The target is histidinol-phosphatase from Clostridia, an enzyme of histidine biosynthesis. The binder, a nanobody, faces a site made mostly of loops, with a short stretch of helix.

Target sequence: MVLASERLRISGRVVVLLVDYHVHAMGHGEREHTMADLEPFVIQAIKKGVREIGFTDHDWVCKDPDFKLFKKLQKKYPKVTIRVGLEVDHIIGREKEIASFLRNQPFDYVVGGVHHLGESRWMFDLPEHVERYNGKNIDDVYREYFETVKHAASSGLYQIMAHLDLMKVFGFRPKKRVLSLMGDLLEIIKERSLVVEINTNGLFKPVGEIYPALDILKRCFELEIPVTLSSDAHRWEDVGRELEAARSLAKKVGFRQIATFEQGKMILKKI

Starting nanobody: QVQLVESGGGLVQPGRSLRLSCAASGYTISRSFLAWYRQAPGKQRELVASIESNGFTDYADSVKGRFTISRDNGKNTVYLQMNSLKPEDTAVYYCNVIYVGYWGQGTQVTVSS

In silico complex, binder last:
Amino acid sequence: MVLASERLRISGRVVVLLVDYHVHAMGHGEREHTMADLEPFVIQAIKKGVREIGFTDHDWVCKDPDFKLFKKLQKKYPKVTIRVGLEVDHIIGREKEIASFLRNQPFDYVVGGVHHLGESRWMFDLPEHVERYNGKNIDDVYREYFETVKHAASSGLYQIMAHLDLMKVFGFRPKKRVLSLMGDLLEIIKERSLVVEINTNGLFKPVGEIYPALDILKRCFELEIPVTLSSDAHRWEDVGRELEAARSLAKKVGFRQIATFEQGKMILKKI
Amino acid sequence: QVQLVESGGGLVQPGRSLRLSCAASGYTISRSFLAWYRQAPGKQRELVASIESNGFTDYADSVKGRFTISRDNGKNTVYLQMNSLKPEDTAVYYCNVIYVGYWGQGTQVTVSS
């Protein structure tokens, strides 16, 4: 039996493992799942040295990706592994609906993200809504955000938790330590065997920081919570963006492996 | 060549209703977050209502219970039904594709006695 790692020695150079596990080929609805719209993302992944690319379009764009199309895409581009999942927008009270559309589909993994807050379903990461931060107690906003993330982590619906500290996106900081405001979220993530993504998209937001912050990543390492790498690309040009920085951050913290997924099964791979 | 064209604005008396429409061309709205924003003279543009592709809606507190956002994917059109209009609703109303950033030219709504 030939070991999977032997293909990496053909070039005679050290191969850096990069994965991009959070990619939006359909963006926010401007594109479709077609060969023409998907291929630029795969070509960019190859160009950037991304070994695995995971297509995780928003559930509100597409709940039922065409897995036959992705098999065709994989056959055309054997140099990169293509994974298929979703980013699900977690909404408290919609768990049965979410479970229903996830059931009976052969996803490699599902990413759970929180983009709405409170009964008003405030979309707190939209630039057009930034004025709604004014006058709020930011500690309370972060606390409510992390309680919603905890609800998502406890749901049993997801394998990867998206952009864990997204509440920071516009640079509003709590007075109290973020780890304190998280409560037992990371312990729940560990208990549920979930993965935390290291998401580079925050570098290109007003906050200018990777999700999650270093102190959170250090705590993930201490708790033995696996991590994975992602760009959150919404355009093909952004696939693989700053993943070397994300990988370097993981190594600096102490991670020697990252999580990958195949049909719902986690596989830890050396970085 | 994406175009969003708002219509249905006008001058009305307080307490009356208007229905705004926004027809899209060059872009299919069925999988989009859509919004109505408004901007009164001398004020910042504010969210009025939004609708996700899955039917979730959100409203500014000032219009809840009076305004209803809806869409007709077959006509590639989003609507804003505005009931019980108040002078404070006077503004230019814009439709928008959230995240993607397409904007219409706006339609004037004036509520005065």

Every structure and binding effect described here is computed rather than measured. Numbering runs sequentially along each chain, not by an antibody scheme. Each trial makes swaps in the template, the best nanobody so far.

## Trial 1: CDR1 and CDR2

Ser32→Leu, Phe33→Met, Glu52→Asn and Asp58→Ser together are predicted to strengthen binding, and become the template. Leu32 rests against target Gly29, while Met33 and Asn52 touch target Trp60. Removing Glu52 costs a hydrogen bond to target His116 but may relieve repulsion from target Asp89. Position 58 trades a salt bridge with target Arg132 for hydrogen bonds to the backbone of target Ser120 and Arg121. No single swap can take the credit.

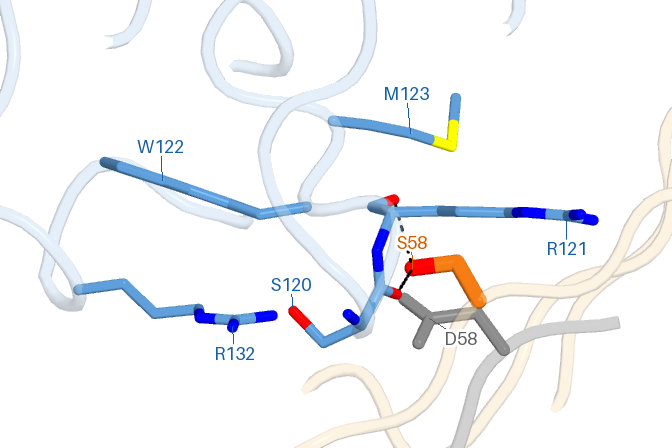
Asp58→Ser near target Ser120, Arg121 and Arg132, with the old side chain gray, the new one orange and target residues blue. The close-ups each come from a single predicted structure, whose polar contacts are dashed; the text follows the consensus of the predictions, so the two can differ.

## Trial 2: All three CDRs

With Arg31→Lys, Ser53→His, Phe56→Gly and Tyr99→His, the modelled interaction gets far weaker, so the template stays. The replaced residues all engage the target: Arg31 pairs with its Glu32, Ser53 bonds to its Trp60 backbone, Phe56 lies against its Arg94 and Arg121, and Tyr99 meets its His28, Trp60 and Leu126. The variant cannot be placed reliably, leaving the cause unclear.

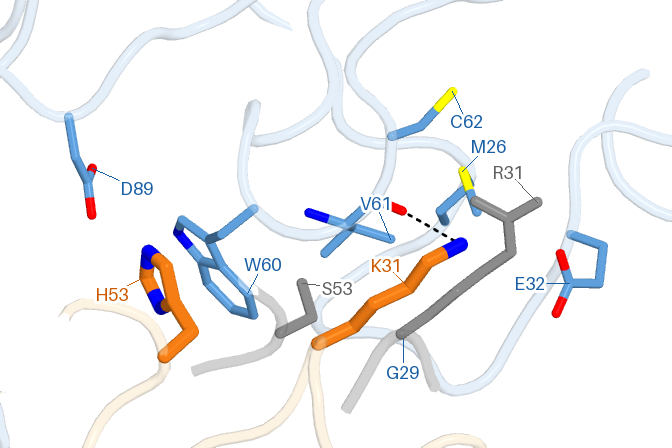
Arg31→Lys and Ser53→His with target Met26, Glu32, Trp60 and Val61.

## Trial 3: Positions 31, 54, 98 and 99

The variant carrying Arg31→Tyr, Asn54→Ser, Ile98→Val and Tyr99→Lys is expected to be a much weaker binder and is dropped. Its position on the target is uncertain. In the template, Asn54 hydrogen-bonds to target Asp59 and Ile98 touches target Leu126. Arg31 and Tyr99 are again replaced, which casts suspicion on their loss without isolating either.

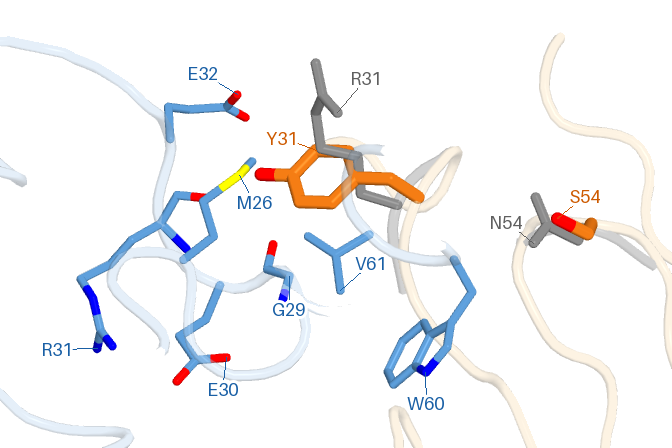
Arg31→Tyr and Asn54→Ser, laid onto the template's pose, near target Met26, Glu32 and Trp60.

## Trial 4: Positions 33 and 57

Met33→Val with Thr57→Asp is predicted to weaken binding, and neither is kept. Val33 still touches target Trp60, Asp57 gains a salt bridge to target Arg121, and further contacts appear along CDR2. These gains do not explain the result.

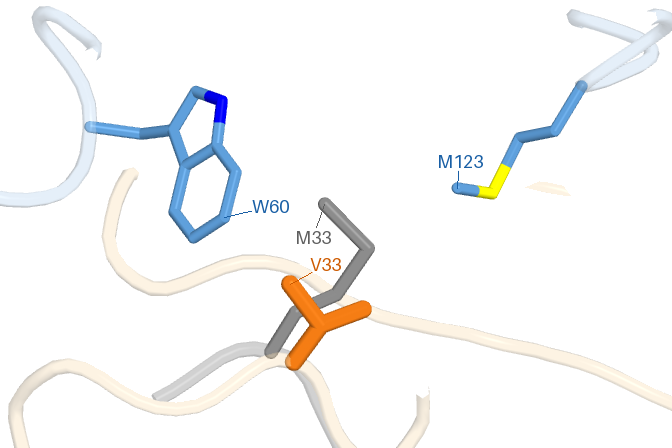
Met33→Val beside target Trp60 and Met123.

## Trial 5: Position 53

Ser53→Arg alone is predicted to be severely damaging, so the template keeps serine. The small serine hydrogen-bonds to the backbone of target Trp60, whereas the arginine variant has no dependable binding arrangement. A position so near the target's main chain probably lacks room for a large side chain, which would also fit the histidine in trial 2.

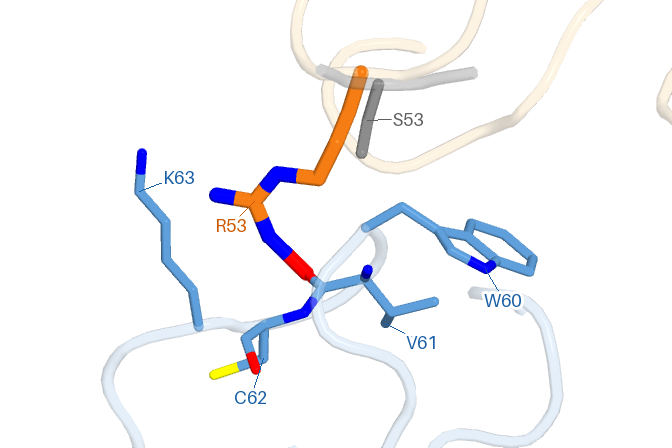
Ser53→Arg beside target Trp60, Val61, Cys62 and Lys63.

## Trial 6: Position 99

Tyr99→Thr is predicted to weaken binding greatly and is discarded. The tyrosine spans target His28, Trp60 and Leu126; with threonine, the nanobody's placement becomes uncertain. A short, branched side chain probably cannot replace the broad aromatic surface joining these residues.

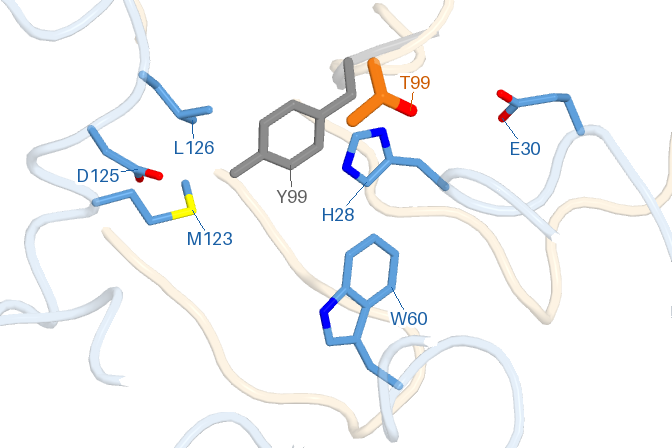
Tyr99→Thr among target His28, Trp60, Asp125 and Leu126.

## Trial 7: Position 100

With Val100→Leu, the modelled interaction gets stronger, and the swap enters the template. Valine touches target Glu30, while leucine reaches target His28 as well, suggesting that a longer nonpolar side chain fills this spot better. In the framework, Tyr37 gains contact with target His129 and Gln44 with target Glu131, although CDR2's Ser58 loses its bond to the target Arg121 backbone.

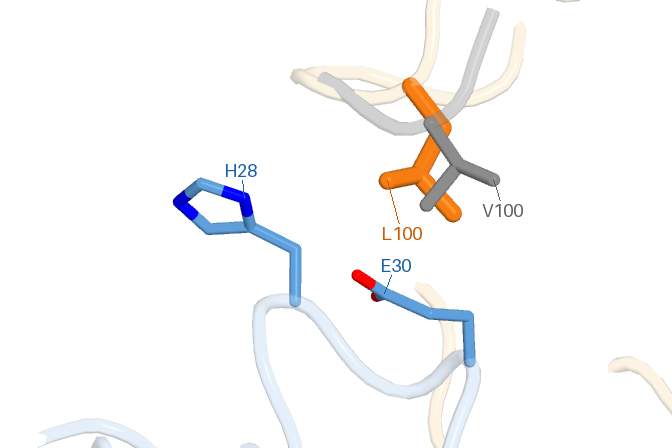
Val100→Leu beside target His28 and Glu30.

## Trial 8: Three aspartates and a glutamine

Tyr27→Asp, Asn54→Asp, Ser58→Asp and Leu100→Gln are jointly predicted to be damaging, leaving the template unchanged. Asp27 loses the tyrosine's hydrogen bonds to the backbone of target Gly29 and Glu30. Asp54 pairs with target Lys63 but sits near the like charge of target Asp59. Asp58 regains target Arg132 at the cost of the bond to target Ser120. Gln100 hydrogen-bonds to target Glu30 but leaves target His28, and binder Arg31 loses target Met26 and Val61. The new salt bridges apparently cannot offset these costs.

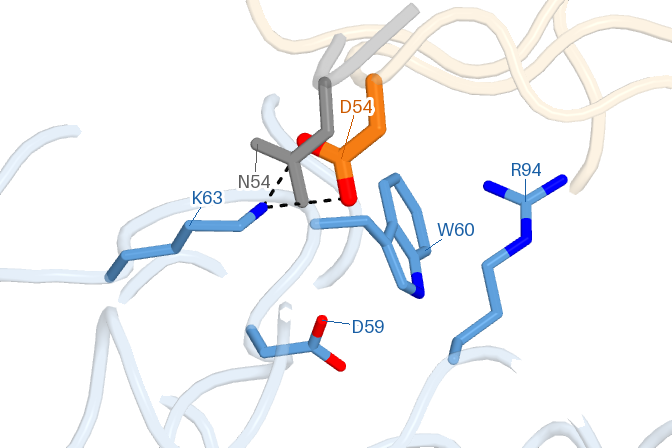
Asn54→Asp near target Asp59, Trp60 and Lys63.

## Trial 9: Positions 56 and 98

Phe56→Ile with Ile98→Val is predicted to be advantageous, and both join the template. Ile56 meets the same target residues as phenylalanine: Ile91, Arg94 and Arg121. Val98 keeps target Leu126 but gives up target Met123. Hydrogen bonds return from Asn54 to target Asp59 and from Ser58 to the target Arg121 backbone. The smaller side chains may let CDR2 settle better, though their effects cannot be separated.

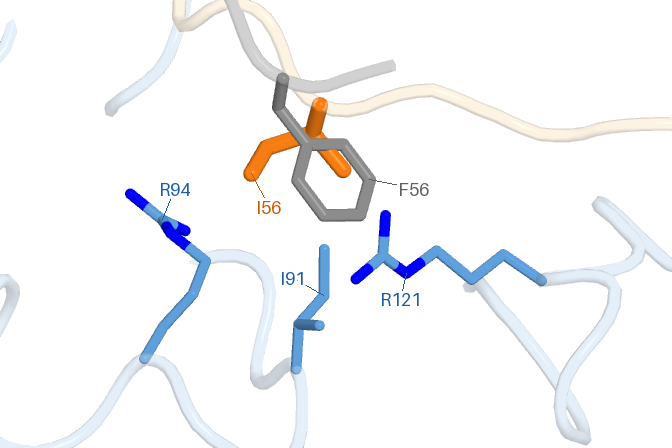
Phe56→Ile with target Ile91, Arg94 and Arg121.

## Trial 10: Positions 31 and 100

Arg31→Gln and Leu100→Ser give what is expected to be a weaker binder, so the template stands. Gln31 hydrogen-bonds to target Glu32 and to the backbone of the target's Gly29 and Arg31, but loses the salt bridge and the contact with target Met26. Ser100 makes no lasting contact. Lost charge pairing, lost nonpolar surface or both could be responsible.

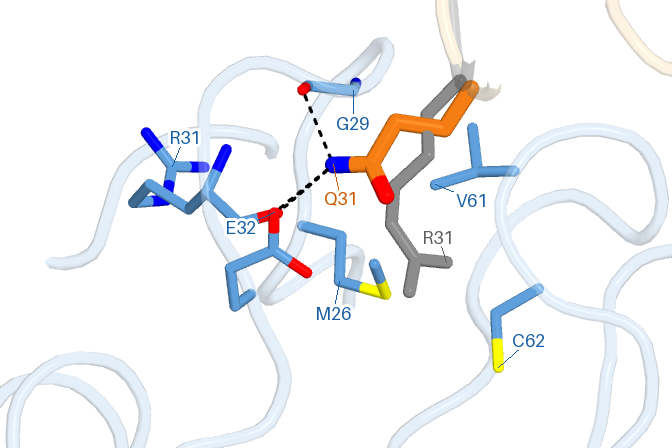
Binder Arg31→Gln near target Met26, Gly29, Arg31 and Glu32.

## Trial 11: Positions 28, 30, 53 and 59

Together, Thr28→Ser, Ser30→Arg, Ser53→Gly and Tyr59→Asp are predicted to strengthen binding, and all carry forward. Position 28 stays clear of the target, Arg30 only grazes target Glu32, and Gly53 gives up the hydrogen bond to target Trp60. Binder Asp59 bonds main chain to main chain with target Ser120, and Ser58 gains contact with target Met123. The benefit may lie in how CDR2 sits, since the new side chains touch so little.

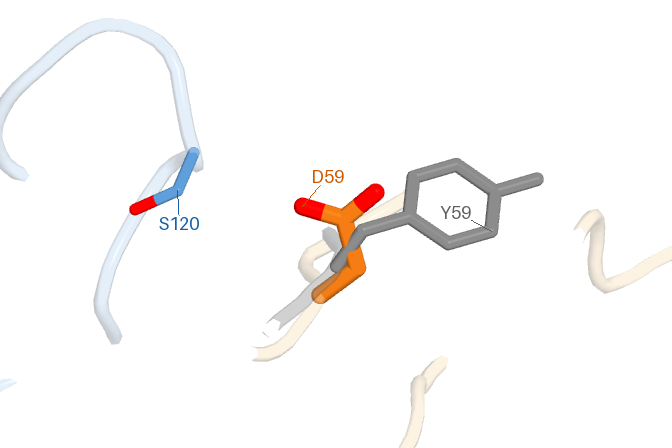
Tyr59→Asp beside target Ser120.

## Trial 12: Positions 28 and 32

The modelled interaction gets weaker with Ser28→Thr and Leu32→Arg, and the template is retained. Thr28 has no stable target partner. Arg32 stays against target Gly29 and adds a bond to its backbone, but Tyr27 no longer rests on target Glu30, and binder Arg31 loses target Met26 and its bond to target Val61. The new arginine may unsettle its neighbours.

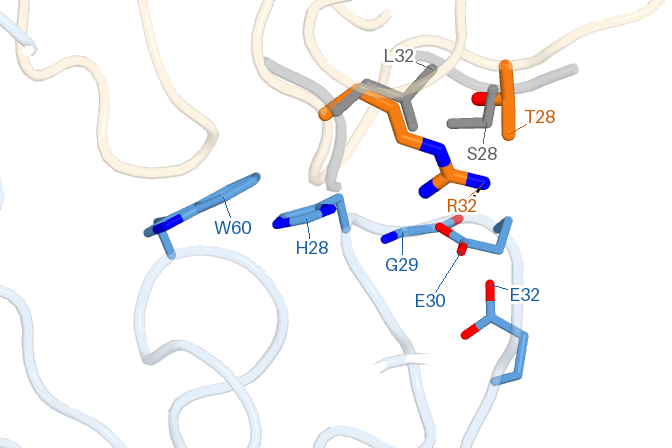
Leu32→Arg and Ser28→Thr near target His28, Gly29 and Glu30.

## Trial 13: Positions 27, 32, 59 and 99

The combination of Tyr27→Glu, Leu32→Ile, Asp59→Ser and Tyr99→Arg is predicted to weaken binding and is set aside. Ile32 and Ser59 preserve their predecessors' contacts, but Glu27 loses hold of target Gly29 and Glu30. Arg99 gains a salt bridge to target Asp125 and a hydrogen bond to target His28, yet leaves target Trp60. Removing the two tyrosines seems the likeliest cost.

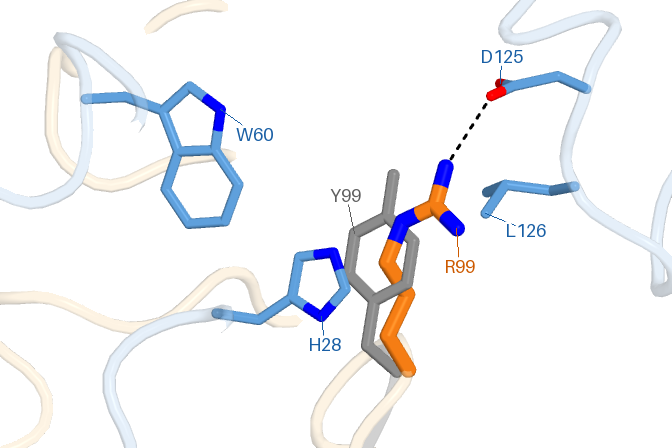
Tyr99→Arg among target His28, Trp60, Asp125 and Leu126.

## Trial 14: Two isoleucines

Arg31→Ile with Asn52→Ile is predicted to be highly damaging, and neither is adopted. Ile31 touches target Gly29 and Val61, but its side chain can neither pair with target Glu32 nor donate a hydrogen bond. Ile52 still meets target Trp60, while nearby Asn54 loses both that residue and target Asp59. Tyr27 also stops resting on target Glu30. Nonpolar replacements may disrupt polar networks in both loops.

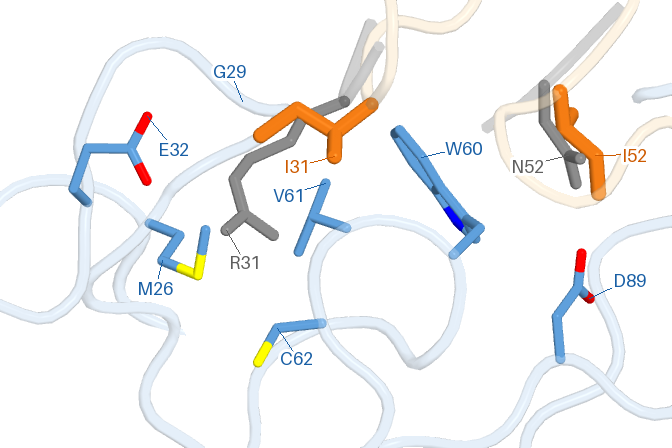
Arg31→Ile and Asn52→Ile with target Gly29, Glu32, Trp60 and Val61.

## What the target wants

The best design combines the swaps of trials 1, 7, 9 and 11. It is expected to be a much stronger binder than the starting nanobody, and its interface is modelled with confidence.

Final sequence: QVQLVESGGGLVQPGRSLRLSCAASGYSIRRLMLAWYRQAPGKQRELVASINGNGITSDADSVKGRFTISRDNGKNTVYLQMNSLKPEDTAVYYCNVVYLGYWGQGTQVTVSS

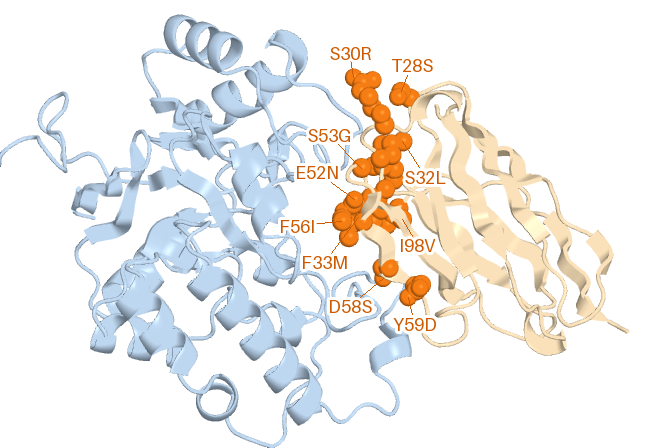
The final complex, with the target pale blue, the binder pale orange and side chains that differ from the start as orange spheres.

In CDR3, the predictions favor tyrosine at 99, against target His28, Trp60 and Leu126, and leucine at 100, beside target Glu30. Single swaps support both. In CDR1 they favor arginine at 31, which combines a salt bridge to target Glu32 with contact to target Met26 and Val61, and tyrosine at 27, along target Gly29 and Glu30. That evidence comes only from combined swaps.

Around target Trp60, the favored design has methionine at 33, neutral, polar asparagines at 52 and 54, and a very small residue at 53. A nonpolar isoleucine at 56 meets target Ile91, Arg94 and Arg121, while Ser58 and the neighbouring main chain hydrogen-bond to target Ser120 and Arg121.

The predictions argue against bulk at 53, against replacing Tyr99 and, less directly, against losing binder Arg31 or placing acids at 27, 52, 54, 57 or 58. Added salt bridges repeatedly accompany weaker predicted binding, so the pattern favors preserving close fit and backbone hydrogen bonds over adding charge pairs.